# Minibinder designs against a Gluconacetobacter DUF1272 domain-containing protein

The site posed a mixed chemical problem. Cysteines, prolines and a phenylalanine offered nonpolar surface, but they lay among charged side chains that are costly to bury without partners, and much of the site was loop.

The target was a DUF1272 domain-containing protein from Gluconacetobacter, possibly a single domain of it: MLEMRPNCECCDRDLPPSDMGALICSFECTFCVSCAENRLGGRCPNCGGNLVARPTRADHFLEKSPASTTRVLKPEGCAPSFG

The starting design was a 94-residue minibinder: SKELREKYPGESYFTVNVKDKEKLDLYYKRMEGVAEILLEKLKKFGAVDVEVEKMKSGNLKVWFYFEEKVSMELNKKIDKKILEQEDMILSVLQ

Here is the predicted structure of the unmutated complex.
Amino acid sequence: MLEMRPNCECCDRDLPPSDMGALICSFECTFCVSCAENRLGGRCPNCGGNLVARPTRADHFLEKSPASTTRVLKPEGCAPSFG
Amino acid sequence: SKELREKYPGESYFTVNVKDKEKLDLYYKRMEGVAEILLEKLKKFGAVDVEVEKMKSGNLKVWFYFEEKVSMELNKKIDKKILEQEDMILSVLQ
């Protein structure tokens, strides 16, 4: 089953299942359109595959098969990090 | 914020990792001051606004907003400038 992840793994912005600005690779790593275009060049940094629009899940299926609540971040990521 | 992301087509950002979560509000206020100084330094790249956000992770994110989309090439230049300011940014955590 496709895992719907809760956040952009670059910038940590929320990407709820209804957000049309989420892109995924074939292993379901999830990025917002801004990071995908402007930091990743349309390629997943983990697997090297392309990034495509995440499909939506109908509301009644979200009740039975909810999105993941586990946030993932790329620690050496996509942008400067301090501290 | 959703409002600023809707207002501006371009953005850039960096993260401040916060270990002492009890001081998050203090660090947030200090970072707002530093963020305004950083905005002035990034105006040459087209930055027009800045926002400090408390993330759900308990970290701080500093967002810069631009009136035009920020290309990958421009982002590299912005990131280099931000990295040059490391001492000022880290001073927030002291």

All structures and binding outcomes described here came from computational prediction, and none was measured. Each design was made by mutating the incumbent, the best binder so far, and was compared with it.

## 1. Q85->N

Binder Q85, in helix 3, had no steady contact with the target. Predicted outcome for Q85->N: essentially no change in affinity. The asparagine found no partner either, which probably explained the indifference. The starting design remained the incumbent.

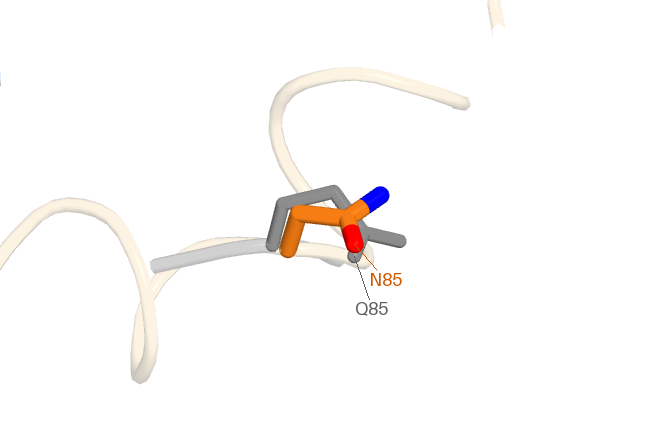
Q85->N, with the old side chain gray and the new one orange; target residues, blue in other close-ups, were too distant to draw. Only one of the repeated predictions is pictured each time, with dashes for its possible hydrogen bonds; some don't hold up in repeat predictions, and the text doesn't count them.

## 2. N17->W

Binder loop residue N17 hydrogen-bonded to target S81 and the backbone of G83, and paired backbone to backbone with target F82. Given N17->W, the binder was predicted to bind far worse. It could not be placed reliably on the target, so there were no contacts to explain the loss. The incumbent stayed.

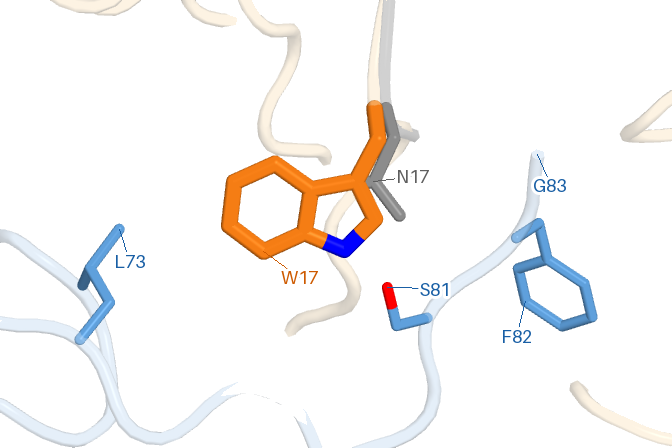
N17->W laid onto the earlier design's pose, with target L73, S81, F82 and G83.

## 3. V70->W and I82->G

Binder V70, in a loop, grazed target N38, while I82 in helix 3 rested against target P80 and F82. Owing to this pair of mutations, the modelled complex weakened greatly, and neither was kept. No dependable binding arrangement emerged. Added bulk or lost helix packing could have been responsible, but the two were not separated.

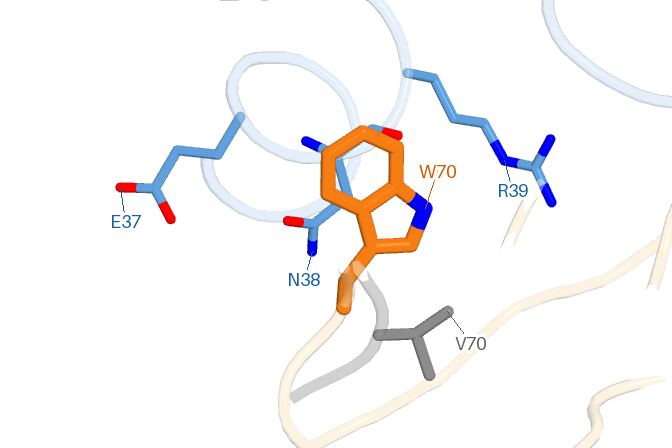
V70->W superimposed on the earlier design's pose, with target E37, N38 and R39.

## 4. K69->R and D79->E

Binder loop residue K69 formed a salt bridge with target E37. D79, in binder helix 3, formed another with target R39 and touched P80. Predicted outcome for the pair: a large loss of affinity. Both bridges and the proline contact survived, and only the packing of binder T15 against target S81 disappeared, so the contacts did not account for the size of the drop. Both mutations were discarded.

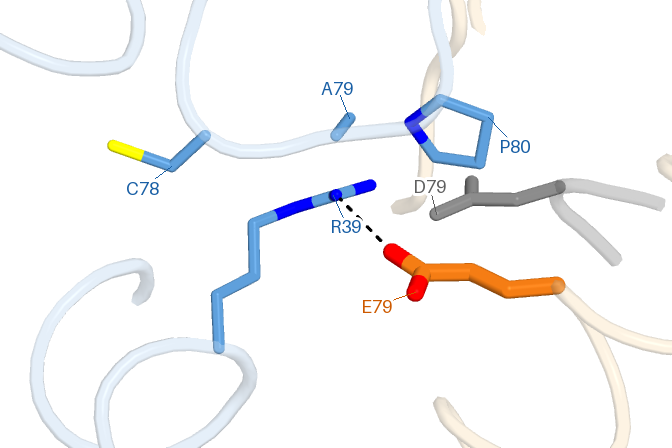
D79->E beside target R39, C78, A79 and P80.

## 5. L83->G and E86->R

In binder helix 3, L83 lay against target P80 and F82, and E86 against target F82. With both mutations, the binder was expected to bind about as before, and the incumbent stood. The glycine only brushed target F82, the arginine still packed there, and binder N17 gained contact with target G83. The leucine seemed dispensable, although compensation by the arginine was possible.

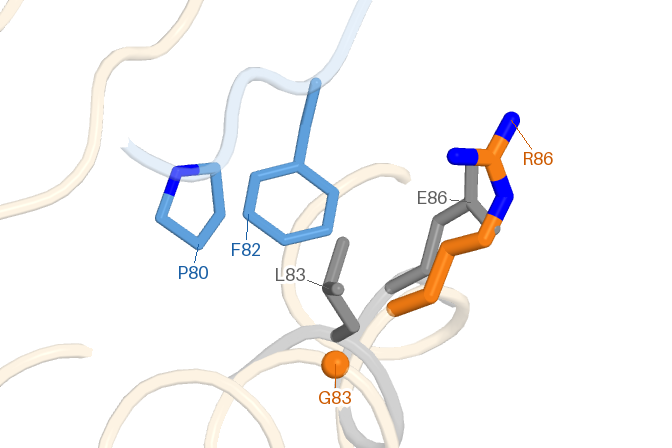
L83->G and E86->R beside target P80 and F82.

## 6. Y13->F and N17->W

Binder Y13, in strand 1, contacted target C11, C35, R39 and A79, while binder N17 made its hydrogen bonds to target S81, F82 and G83. Owing to the two mutations, the predicted complex strengthened, and this design became the incumbent.

Binder F13 kept the tyrosine's contacts and added target C10. Binder W17 preserved the backbone bond to target F82 and spread across L73, P75, S81 and G83. Binder T15, M55 and M72 gained packing on target P75, L73 and R39 respectively, while binder K56 lost its packing on target R71. Since N17->W alone had fared so poorly, its effect appeared to depend on position 13. Perhaps removing the hydroxyl let the strand settle in a way that accommodated the indole.

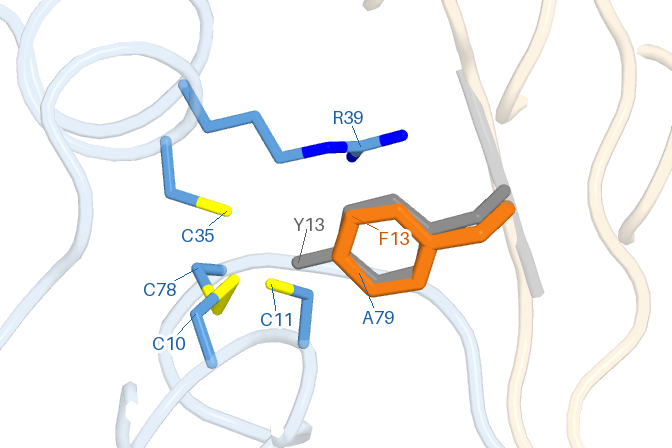
Y13->F among target C10, C11, C35, R39, C78 and A79.

## 7. T15->I

Binder T15, in strand 1, touched target P75 and made backbone hydrogen bonds with target P80 and F82. Predicted outcome for T15->I: a gain of affinity. Isoleucine retained these contacts and reached target L73, and binder W17 gained a hydrogen bond to target S81. A larger, wholly nonpolar branched side chain probably suited the leucine and proline surface, outweighing some packing lost elsewhere at target C11 and P80. The mutation was carried forward.

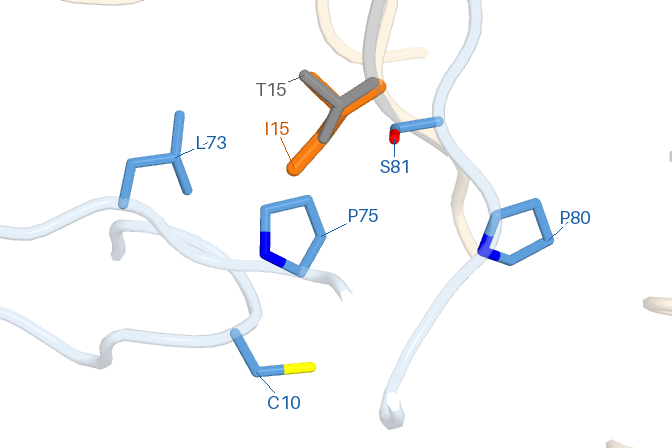
T15->I with target C10, L73, P75, P80 and S81.

## 8. K61->T

Binder K61, in strand 3, hydrogen-bonded to the backbone of target C11. Given K61->T, the binder was predicted to bind better, and it became the incumbent. Threonine also bonded to that backbone. Binder I15 gained packing on target C11 and S81, and binder K56 settled against target D14, away from the like charge of target R71, though binder M55 lost target L73. The shorter, neutral side chain may have helped its neighbours fit.

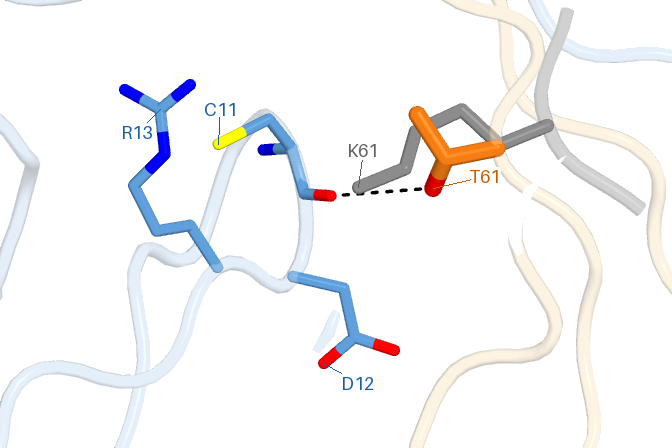
K61->T beside target C11, D12 and R13.

## 9. K19->E

Binder loop residue K19 had no lasting contact with the target. After K19->E, the modelled complex held about as before. Glutamate was equally unengaged, suggesting that charge mattered little here. The mutation was not kept.

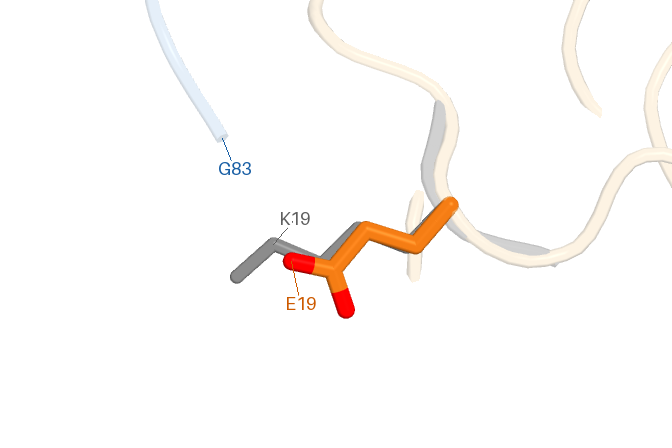
K19->E with target G83.

## 10. F13->V and I15->K

In binder strand 1, F13 packed against target C10, C11, C35, R39 and A79, and I15 against target C11, L73, P75 and S81. Predicted outcome for the pair: a large loss of affinity, leaving the incumbent in place.

Valine's packing was limited to target C11. Lysine hydrogen-bonded to the backbone of target C10 and K74 but left L73 and P75. Binder S12 and N75 also lost their hydrogen bonds to target R39. A charge on nonpolar surface was a plausible cause, though this design alone could not apportion the loss.

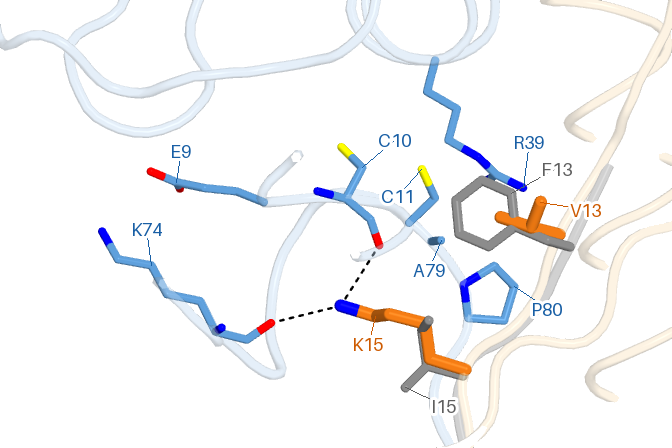
I15->K and F13->V with target C10, C11, R39, K74, A79 and P80.

## 11. E11->I and S57->A

Binder E11, in strand 1, made a salt bridge with target R13 and a hydrogen bond to S34. Binder loop residue S57 hydrogen-bonded to target D12. With both replaced, the binder was expected to bind far worse, and the design was set aside. The new side chains merely skimmed those partners, and binder I15 and T61 lost their contacts with target C11. Stripping partners from polar target groups was the likely cost, with each mutation's share unknown.

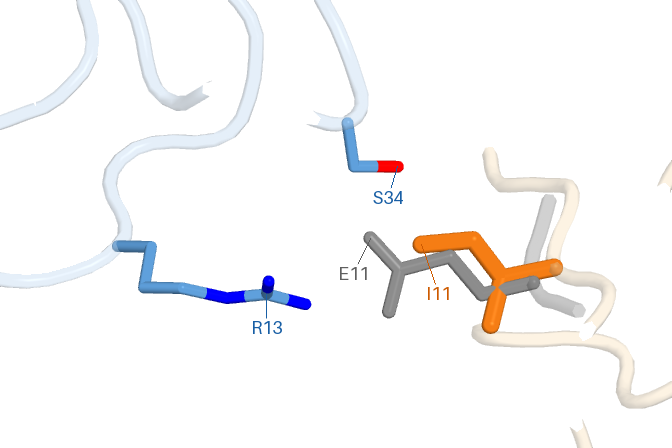
E11->I beside target R13 and S34.

## 12. M72->L

Binder M72, in helix 3, rested on target N38, R39 and G41. With M72->L, the computed complex stayed about as strong. Leucine covered the same residues, so either nonpolar side chain seemed adequate. The incumbent kept methionine.

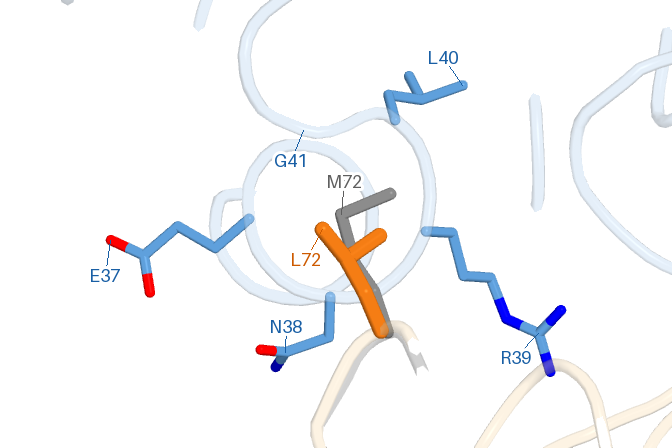
M72->L alongside target E37, N38, R39, L40 and G41.

## 13. F13->V

The ring of binder F13 sat among target C10, C11, C35, R39 and A79. Predicted outcome for F13->V alone: no appreciable change in affinity. Valine lost that packing but kept the backbone hydrogen bond to target R39, so the ring apparently mattered less than its contacts implied. This pointed to I15->K as the damaging mutation in design 10, at least alongside valine. Phenylalanine was retained.

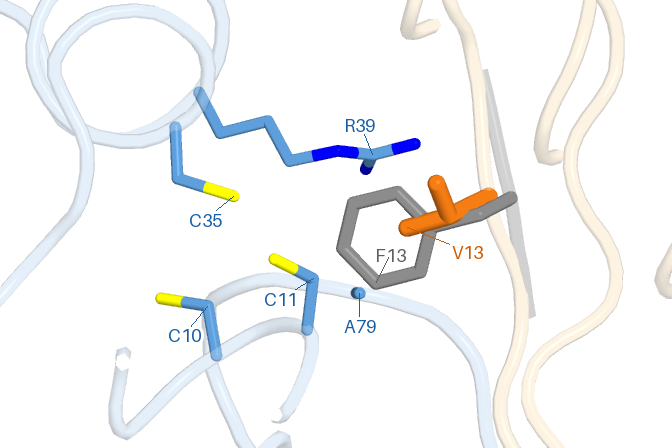
F13->V among target C10, C11, C35, R39 and A79.

## 14. D79->Q

Binder D79 paired its charge with target R39 and leaned on P80. Given D79->Q, the binder was predicted to bind far worse. Glutamine still touched the proline and hydrogen-bonded to the backbone of target C78, but the salt bridge vanished, as did the bonds from binder S12 and F13 to target R39. The aspartate probably held that arginine in position for several partners, and it was kept.

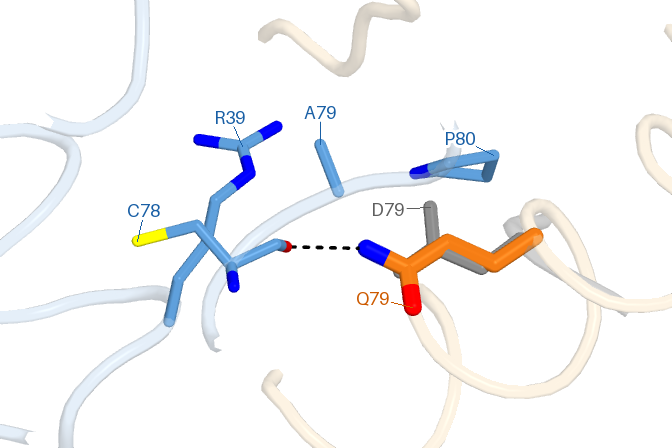
D79->Q beside target R39, C78, A79 and P80.

## 15. S57->D

Binder S57 hydrogen-bonded from its loop to target D12. Owing to S57->D, the modelled complex weakened, and serine stayed. The new carboxylate lay close to that of target D12, binder K56 again approached target R71, and binder I15 and T61 lost hold of target C11. Similar shifts had accompanied alanine in design 11, suggesting that the serine's bond positioned the loop, with repulsion a likely added cost here.

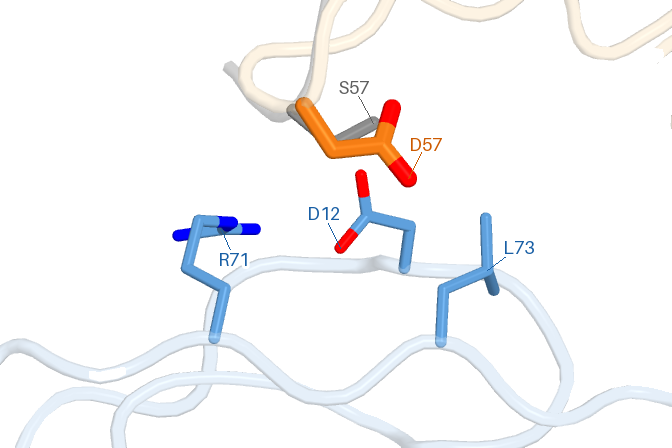
S57->D with target D12, R71 and L73.

## 16. W17->N

Binder W17 covered target L73, P75, S81 and G83. Predicted outcome for the reversion W17->N: a loss of affinity. Asparagine bonded to the backbone of target F82 and G83 but supplied none of that packing, and binder I15 lost target L73. Tryptophan therefore appeared to contribute in this background, probably through its broad nonpolar face, and it remained.

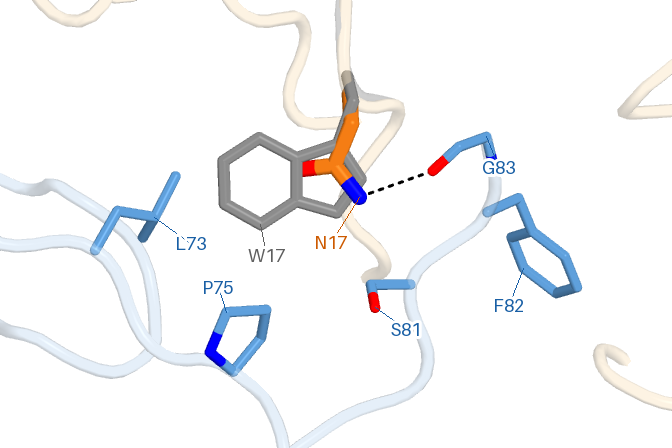
W17->N with target L73, P75, S81, F82 and G83.

## 17. E11->K

Binder E11 engaged target R13 through a salt bridge and target S34 through a hydrogen bond. Given E11->K, the binder was expected to bind worse. Lysine lost both interactions and put a positive charge beside the arginine. Together with design 11, this suggested a preference for an acid here. The incumbent was unchanged.

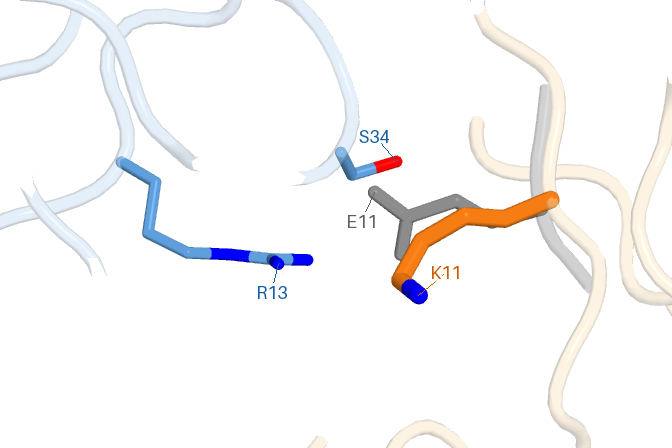
E11->K beside target R13 and S34.

## 18. F14->Y

Binder F14, in strand 1, packed against target P80 and F82. Following F14->Y, the predicted complex held much as before. Tyrosine made the same contacts, so the ring seemed to do the packing and the hydroxyl to add little. The mutation was not adopted.

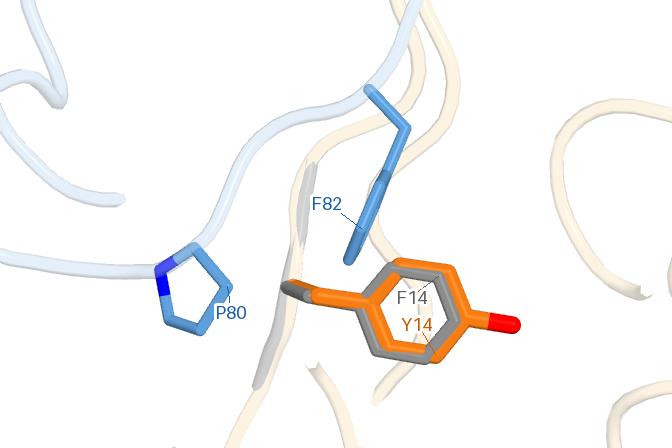
F14->Y beside target P80 and F82.

## 19. L83->E and L93->I

In binder helix 3, L83 contacted target P80 and F82, and L93 just reached target G83. Predicted outcome for the pair: about the same affinity. Glutamate touched only the proline, and isoleucine remained marginal. As in design 5, position 83 appeared tolerant. Neither mutation was carried forward.

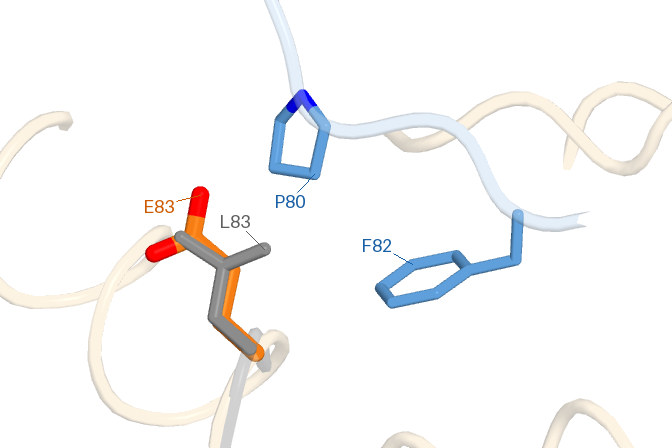
L83->E beside target P80 and F82.

## The final design and what the target wanted

The best was design 8, which carried Y13->F, T15->I, N17->W and K61->T. It was predicted to bind far better than the start, with a confidently modelled interface.

Its sequence was: SKELREKYPGESFFIVWVKDKEKLDLYYKRMEGVAEILLEKLKKFGAVDVEVEKMKSGNLTVWFYFEEKVSMELNKKIDKKILEQEDMILSVLQ

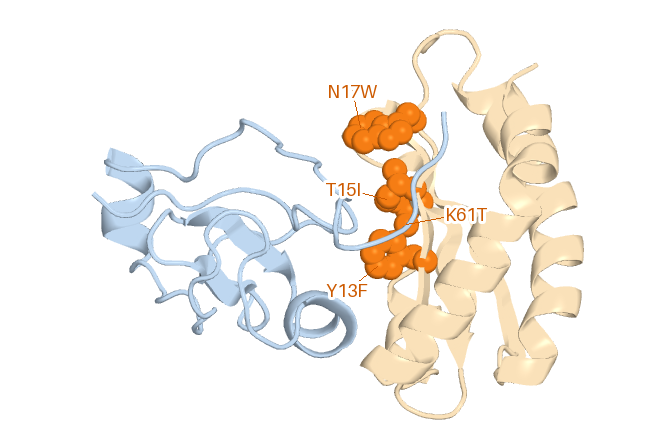
The final complex, with the target pale blue, the binder pale orange and side chains that differ from the start as orange spheres.

The predictions favored a binder whose backbone paired with target P80 and F82 while nonpolar side chains covered target L73 and P75. Isoleucine at binder position 15 and tryptophan at 17 did this, though tryptophan succeeded only without tyrosine at 13, where phenylalanine and valine performed similarly. Either phenylalanine or tyrosine served at binder position 14, and methionine or leucine at 72, while 19, 83, 85 and 93 tolerated the changes tried.

Around that core, the predictions favored matched polar partners on the binder: aspartate at 79 for target R39, glutamate at 11 for target R13 and S34, serine at 57 for target D12, and threonine at 61 for the backbone of target C11. They disfavored lysine at binder positions 11 or 15, aspartate at 57 and glutamine at 79. They also disfavored the pairs V70->W with I82->G, E11->I with S57->A, and K69->R with D79->E, even though that last pair preserved both charges.